# Designing a minibinder against a Streptomyces RidA family protein

Target, a RidA family protein from Streptomyces: MTSDAVRRVQSGTPWEETFGFARAVAAGDRVLVAGTTAFKGDVLYGEGDPYEQAKVSFTSALDAIAELGLGPESVVRTRIHLSHQRDVDEVGRAHKEFFDAVRPVATVLVVDGFVDPRILVSVELEAYRGAVDS

Starting binder: NKREKFIKIIARVARTIIESQKAMANAYKREEKELEAADPESREEIRREYERDLRKYDRWLDFLIKLYFRLREALANGEYNESLYAGLYLPQ

The predicted pose of the binder on its target:
Amino acid sequence: MTSDAVRRVQSGTPWEETFGFARAVAAGDRVLVAGTTAFKGDVLYGEGDPYEQAKVSFTSALDAIAELGLGPESVVRTRIHLSHQRDVDEVGRAHKEFFDAVRPVATVLVVDGFVDPRILVSVELEAYRGAVDS
Amino acid sequence: NKREKFIKIIARVARTIIESQKAMANAYKREEKELEAADPESREEIRREYERDLRKYDRWLDFLIKLYFRLREALANGEYNESLYAGLYLPQ
Repeated sequence: MTSDAVRRVQSGTPWEETFGFARAVAAGDRVLVAGTTAFKGDVLYGEGDPYEQAKVSFTSALDAIAELGLGPESVVRTRIHLSHQRDVDEVGRAHKEFFDAVRPVATVLVVDGFVDPRILVSVELEAYRGAVDS
Repeated sequence: NKREKFIKIIARVARTIIESQKAMANAYKREEKELEAADPESREEIRREYERDLRKYDRWLDFLIKLYFRLREALANGEYNESLYAGLYLPQ
């Protein structure tokens, strides 16, 4: 086989091995990014600040998409999980800054929380190769 | 090697405990500021939201402290089982 139709980005963490998952996956024309938070390595950015956490999370998720050859213009879906309803407007502001020109479909859910309560925001992206044809 | 990786994880758990205690202290400070700025009718809801958050910190810190000592025991026994700390970094 000349190359695998599916490409994967791994973070190299033990939990990827333990749970059998990838950071991002390119499968044909689709690129999917797993739940992404404002952690870079061991460091959480934007503690107590949902806007900053969202910005760092979107930046990190877009970096994973870029490793698979696509830019932000290719994003067709965002999913946002929040710890608190009160953070919706600040996270929405961050989403608009990143995606106003792209206009992906979006889902925002408020969940009971994350394992680490310092996490206020987790984002998932889906991108499509060729989303900006013509 | 596995031993060095285990020592690094123990250090990370210790740092995470400290950072989580600081974040908890910051949450108390945020609550005080929000209560000062809030209309009287909003204060009880603000207190309830922060109480829920702080209970999550209590559970998280309890988990981290227990994990820290379990990892130290495993290190002392030469047992480098990575599944011991897998739950620390579940996908979120």

No experiment stands behind these structures or binding outcomes; all are computed predictions.

## R12L and Y89F

Q: Do R12L and Y89F give better predicted affinity than the starting binder, which serves as the reference?

A: No, predicted affinity is about equal, so the reference stays. Binder L12 cannot keep arginine's salt bridge to target D42, but touches D42 and W15. Binder F89 keeps tyrosine's contact with target W15 and adds P14. The added nonpolar contact may offset the lost charge pairs, which include binder E19 with target R118.

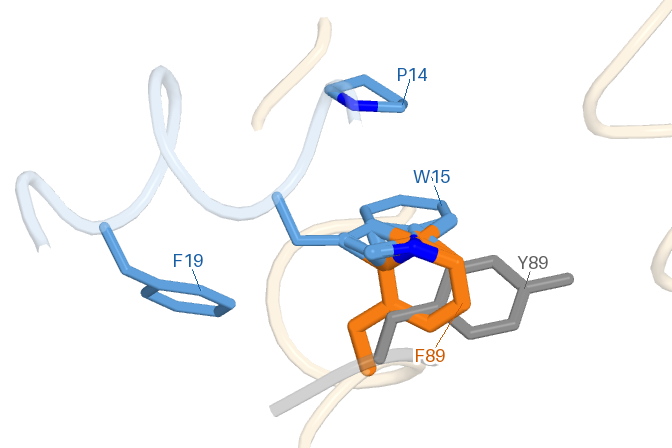
Y89F near target P14, W15 and F19, with the old side chain gray, the new one orange and target residues blue. Throughout, dashed lines are the polar contacts of just the one model drawn; the discussion ignores those that don't recur across predictions.

## R12M and E82D

Q: True or false: relative to the reference, R12M and E82D would favor binding.

A: False; predicted binding is essentially unaffected, and neither swap is kept. Binder M12 rests against target D42 without a salt bridge, while binder D82 grazes target T18, where glutamate had no lasting contact. Binder E19 again loses its bridge to target R118. Position 12 appears not to need a charge.

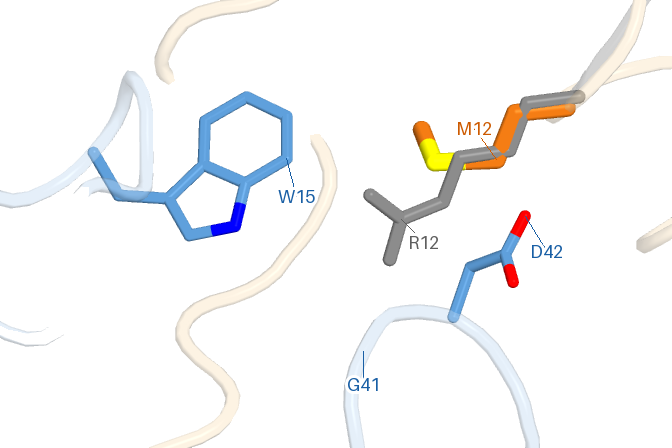
R12M beside target W15, G41 and D42.

## S20G and R30M

Q: Do S20G and R30M make this a better binder?

A: No, a worse one by prediction, so both are dropped. Methionine ends binder R30's salt bridge to target E47, and binder A23 and N26 also lose E47. Glycine removes serine's faint contact with target R118 and may loosen the first helix. Either swap could contribute.

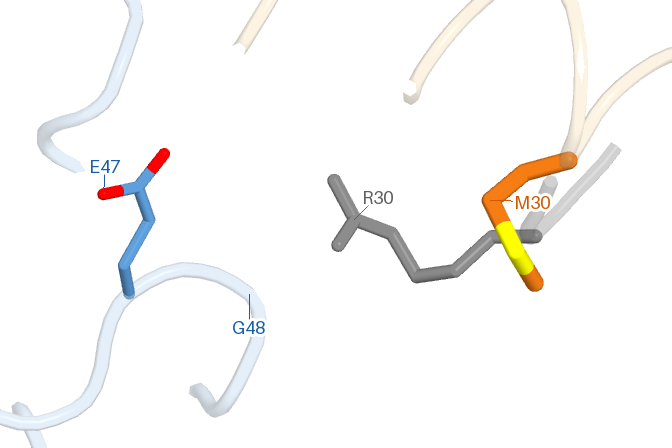
R30M near target E47 and G48.

## N26K and L90V

Q: Would N26K and L90V make the binder better?

A: Probably not; it looks worse, and the reference stands. Binder position 26 trades a hydrogen bond to target E47 for a salt bridge, and V90 in the binder's tail touches target F19 as leucine did. These contacts do not explain the decline.

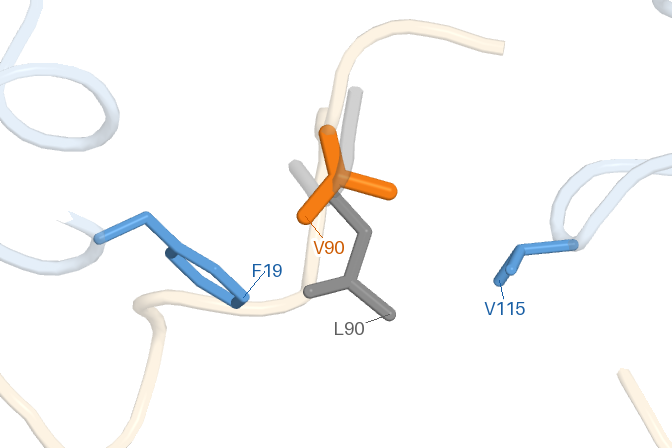
L90V near target F19 and V115.

## E19D and A23R

Q: Do E19D and A23R give better predicted affinity than the reference has?

A: No, predicted affinity is far poorer, and the design is discarded. It cannot be placed reliably on the target. In the reference, binder E19 pairs with target R118, and the small binder A23 fits against target E47 and R118. An arginine there may crowd and repel R118, while the shorter aspartate may struggle to reach it.

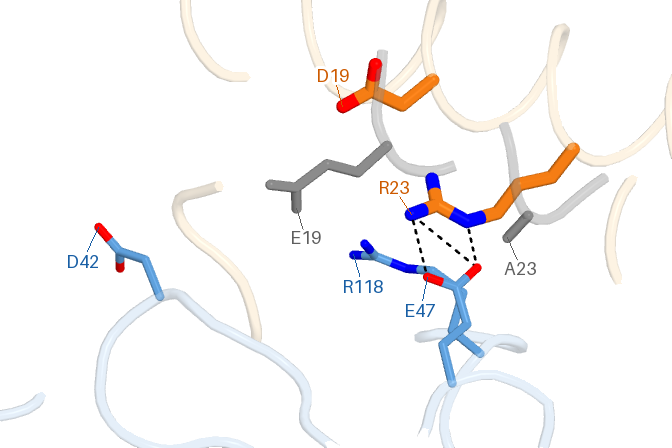
A23R and E19D with target D42, E47 and R118.

## E34R and P91Q

Q: True or false: relative to the reference, E34R and P91Q would favor binding.

A: True; predicted binding improves, and this design becomes the reference. In the binder's tail, P91 lay against target F21, whereas Q91 meets target F114 and I119 and makes a backbone hydrogen bond to T37. Replacing proline frees a backbone NH and may let the tail settle better. Binder A86 also gains target P14, and binder Q92 gains target F39.

Binder R34 reaches target R86, where glutamate had no stable contact, although this brings like charges together. Neither swap can take the credit alone.

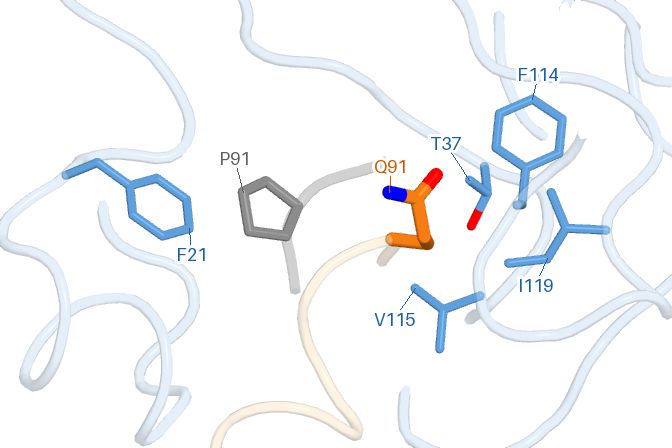
P91Q among target F21, T37, F114, V115 and I119.

## R30L and A86R

Q: Do R30L and A86R make the new reference a better binder?

A: No, a worse one is predicted, and neither is kept. Binder L30 gives up the salt bridge to target E47 and only brushes target R86. At binder position 86, alanine nestles against target P14, W15 and T18, whereas arginine meets T18 and F19. Binder Y85 and Y89 lose contacts too, suggesting that the long side chain unsettles the third helix.

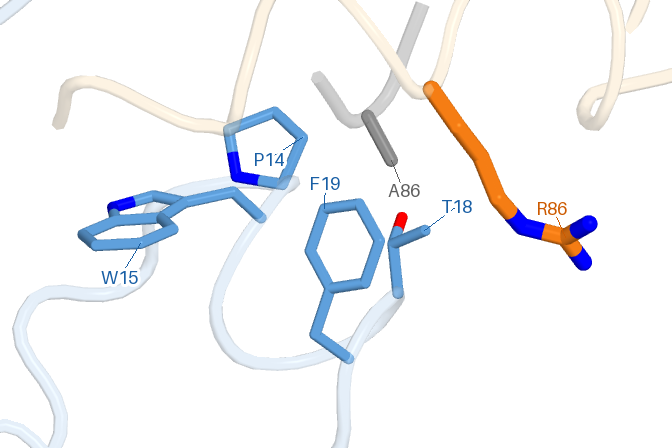
A86R against target P14, W15, T18 and F19.

## E49D and Q92M

Q: Would E49D and Q92M make the binder better?

A: Probably not; it looks unchanged, so the reference stays. Binder D49 preserves the salt bridge to target R86 and adds a hydrogen bond to H84. At the binder's tip, M92 leaves target F39 and merely skims G35 and T37. Gain and loss may cancel, or both may matter little.

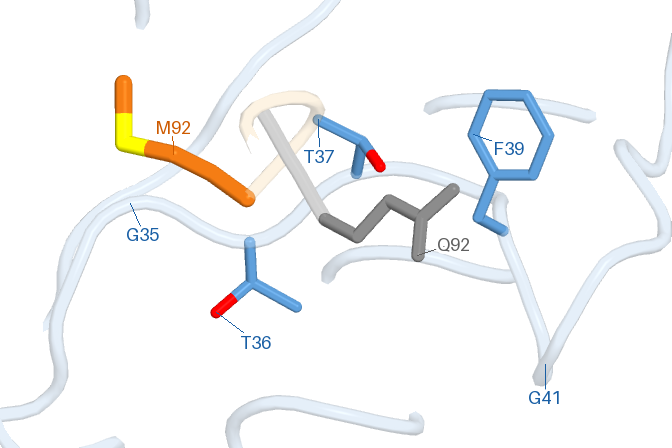
Q92M near target G35, T37 and F39.

## R34Q and E82A

Q: Do R34Q and E82A give better predicted affinity than the reference has?

A: No, predicted affinity is poorer, and both are dropped. Binder Q34 loses arginine's contact with target R86, and binder A82 loses glutamate's light touch on target P14. Arginine at 34 may be useful despite the nearby positive charge, though the paired swap leaves this uncertain.

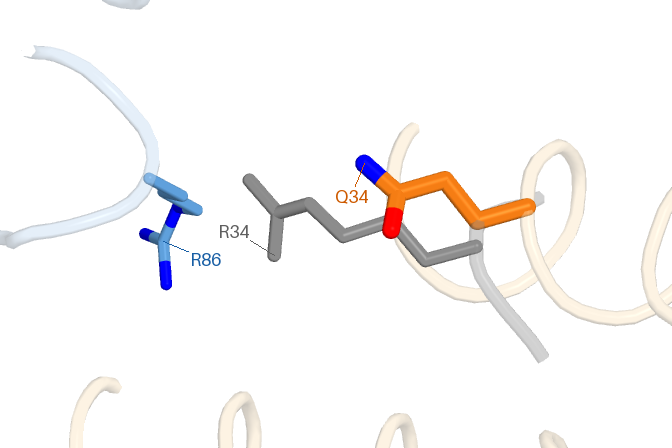
R34Q beside target R86.

## W60N and Q92F

Q: True or false: relative to the reference, W60N and Q92F would favor binding.

A: False; they are predicted to disfavor binding greatly, and the reference stands. No dependable bound arrangement emerges. In the reference, binder W60 covers target V115, D116 and P117 from the second helix, and binder Q92 touches target F39. Small, polar asparagine cannot replace tryptophan's broad ring, a plausible cause, though Q92F may contribute.

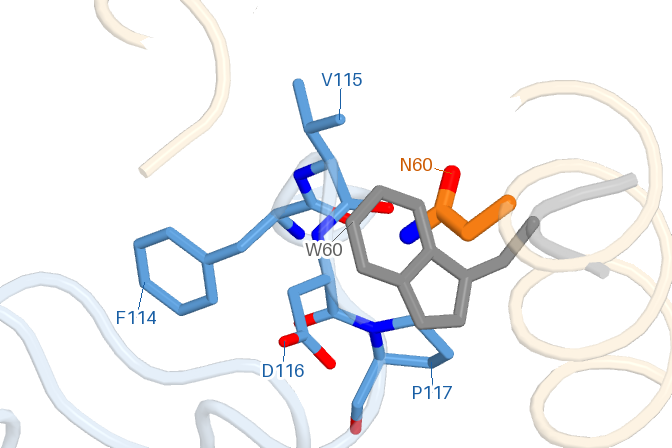
W60N, laid onto the reference's pose, with target F114, V115, D116 and P117.

## S20Y and R30N

Q: Do S20Y and R30N make this a better binder?

A: No, a far worse one by prediction, and it is discarded. Where serine only grazed target R118, binder Y20 presses on target V115 and P117 and hydrogen-bonds to the F114 backbone. The binder shifts, its A23 leaves target E47 and R118, and its N30 lacks the bridge to E47. Tyrosine may win its contacts by pushing the helix out of place.

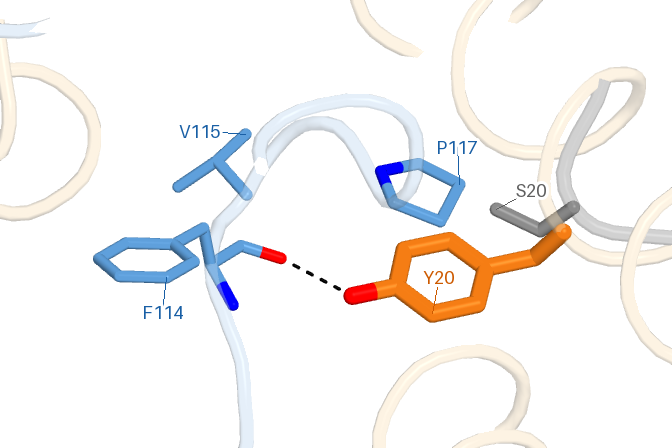
S20Y near target F114, V115 and P117, with the old binder laid onto the new pose.

## K56R and G87A

Q: Would K56R and G87A make the binder better?

A: Probably not; it looks unchanged, and neither is kept. Binder R56 retains lysine's hydrogen bond to the target D112 backbone, adding a salt bridge to D112 and contact with G113. Binder A87 loses glycine's slight contact with target W15, and binder Q91 leaves target I119. The extra charge pair brings no apparent net benefit.

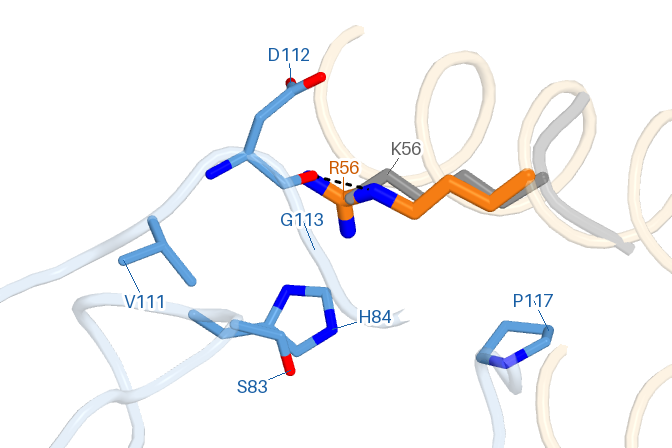
K56R near target H84, D112 and G113.

## E49N and Y85F

Q: Do E49N and Y85F give better predicted affinity than the reference has?

A: No, predicted affinity is about equal, so the reference stays. Binder N49 hydrogen-bonds to target H84, but binder positions 49 and 53 both lose their salt bridges to target R86. Binder F85 touches target P14 more lightly than tyrosine did. The two bridges seem dispensable, perhaps because water competes well for these charges.

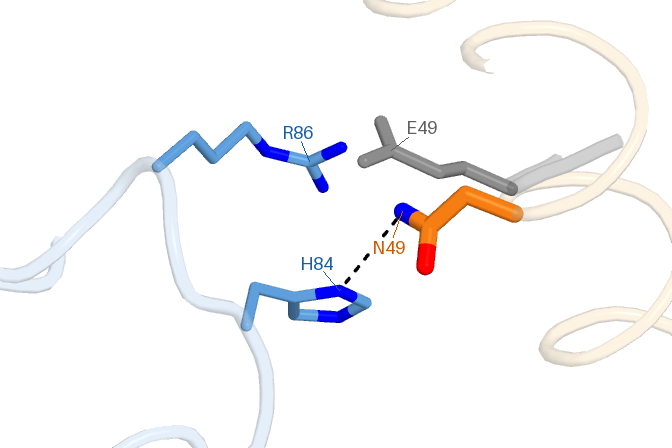
E49N with target H84 and R86.

## E49D and Y57R

Q: True or false: relative to the reference, E49D and Y57R would favor binding.

A: False; computed binding is about the same, and neither is carried forward. Binder D49 again engages target H84 and R86. Binder R57 keeps tyrosine's contact with target P117 but loses R118. Nearby, binder K56 gains a bridge to target D112 as binder D53 loses one to target R86. Arginine's long carbon chain may partly stand in for the ring.

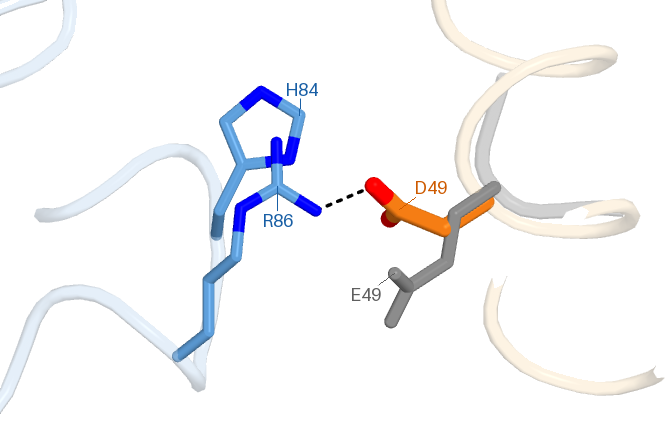
E49D with target H84 and R86.

## R15A and R30Y

Q: Do R15A and R30Y make this a better binder?

A: No, a worse one is expected, and both are dropped. The swaps remove salt bridges to target D42 and E47 respectively, and neither new side chain holds a contact. Binder A23 and N26 also lose E47, as in the design with R30M. This suggests that R30 helps seat its stretch of helix, though R15A may share the cost.

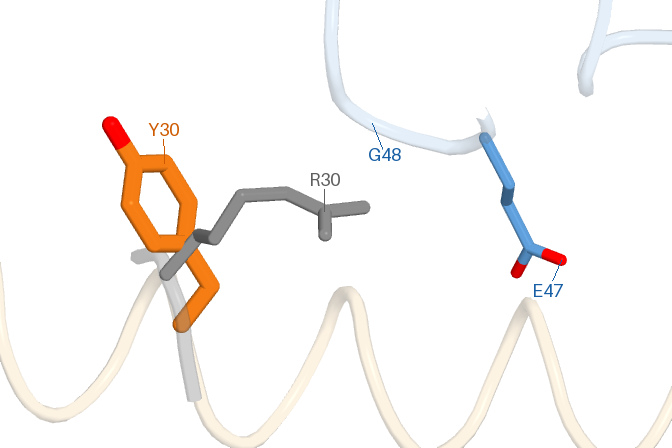
R30Y near target E47 and G48.

## S20Q and W60N

Q: Would S20Q and W60N make the binder better?

A: Probably not; it looks far worse, and the reference stands. The swaps enlarge binder S20, close to target R118, and remove the ring lying over target V115 to P117. Both designs with W60N lack a trustworthy placement, which points to tryptophan, although crowding by glutamine could add to the damage.

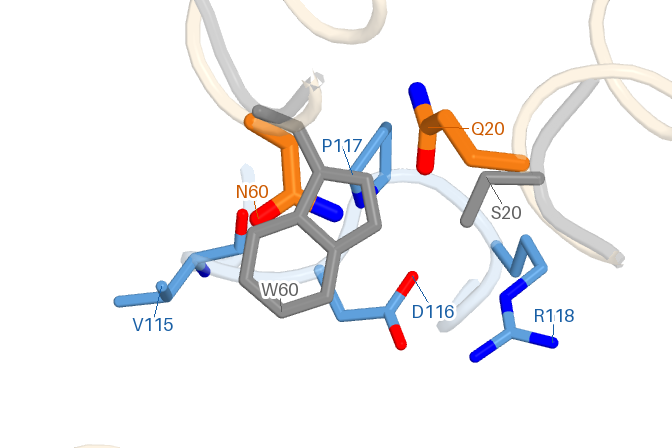
W60N and S20Q, laid onto the reference's pose, with target V115, D116, P117 and R118.

## E19D and Y57V

Q: Do E19D and Y57V give better predicted affinity than the reference has?

A: No, predicted affinity is poorer, and neither is kept. Binder D19 only just reaches target R118, losing glutamate's salt bridge. Binder V57 keeps target P117 but also lets go of R118. Shortening both side chains probably leaves that arginine poorly held by either helix.

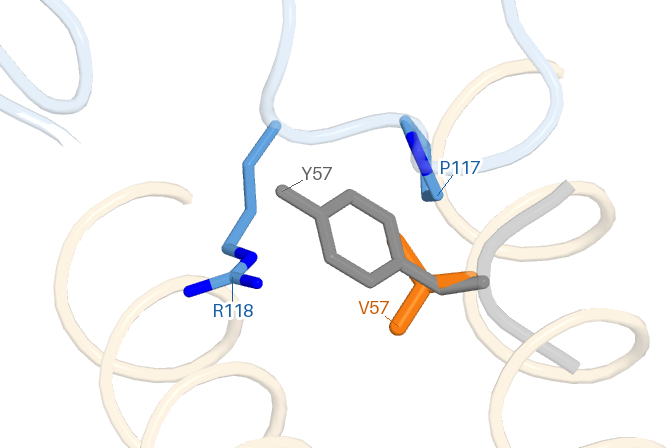
Y57V beside target P117 and R118.

## R12L and L90A

Q: True or false: relative to the reference, R12L and L90A would favor binding.

A: True; predicted binding improves, and this design becomes the reference. Binder L12 touches target D42 as arginine did. Binder A90 keeps leucine's contact with target W15 but releases V115. Binder Q91 leaves target I119 and hydrogen-bonds to the V115 backbone, and binder Y89 gains a hydrogen bond to target D42.

A smaller residue at 90 may give the tail room to form these bonds. R12L brought no gain alongside Y89F, but that different setting does not isolate either swap.

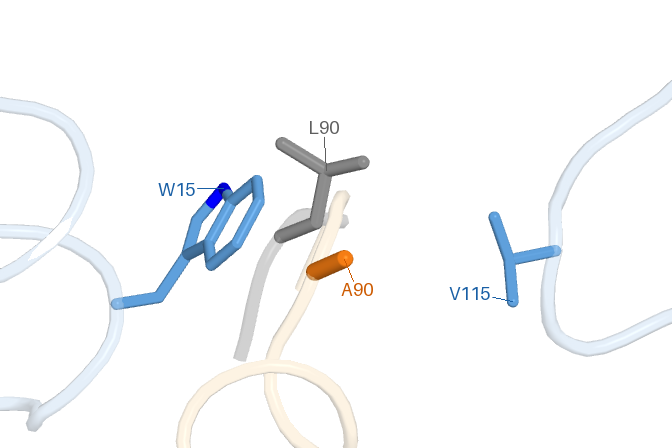
L90A near target W15 and V115.

## The resulting design

The best design carries R12L, E34R, L90A and P91Q. It is predicted to bind better than the starting binder, with a confidently modelled interface.

Its sequence: NKREKFIKIIALVARTIIESQKAMANAYKREEKRLEAADPESREEIRREYERDLRKYDRWLDFLIKLYFRLREALANGEYNESLYAGLYAQQ

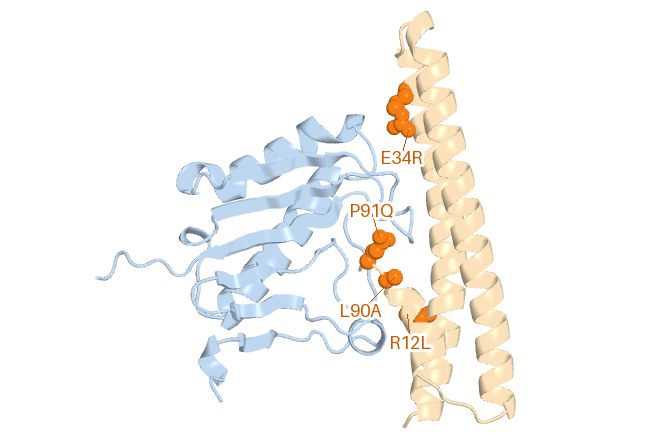
The whole complex, with the target pale blue, the binder pale orange and side chains that differ from the start as orange spheres.

## What this target wants from a binder

The predictions favor covering the target's V115 to R118 loop with a broad aromatic ring at binder position 60 and a large side chain at 57, while binder E19 reaches target R118. They also favor arginine at binder position 30, pairing with target E47 alongside binder N26. Every design that replaces R30 or W60 fares worse, though always with a second swap present. Binder positions 20 and 23 appear best left as serine and alanine, with bulk avoided.

In the binder's third helix and tail, the predictions favor alanine at 86 and 90 near target W15, and glutamine at 91 against target F114 and V115, with the tail making backbone hydrogen bonds. Arginine is favored at binder position 34, while 12 and 49 tolerate losing their charge. Extra salt bridges are no reliable route to better predicted binding, and new contacts are best avoided if they displace the first helix from target E47 and R118.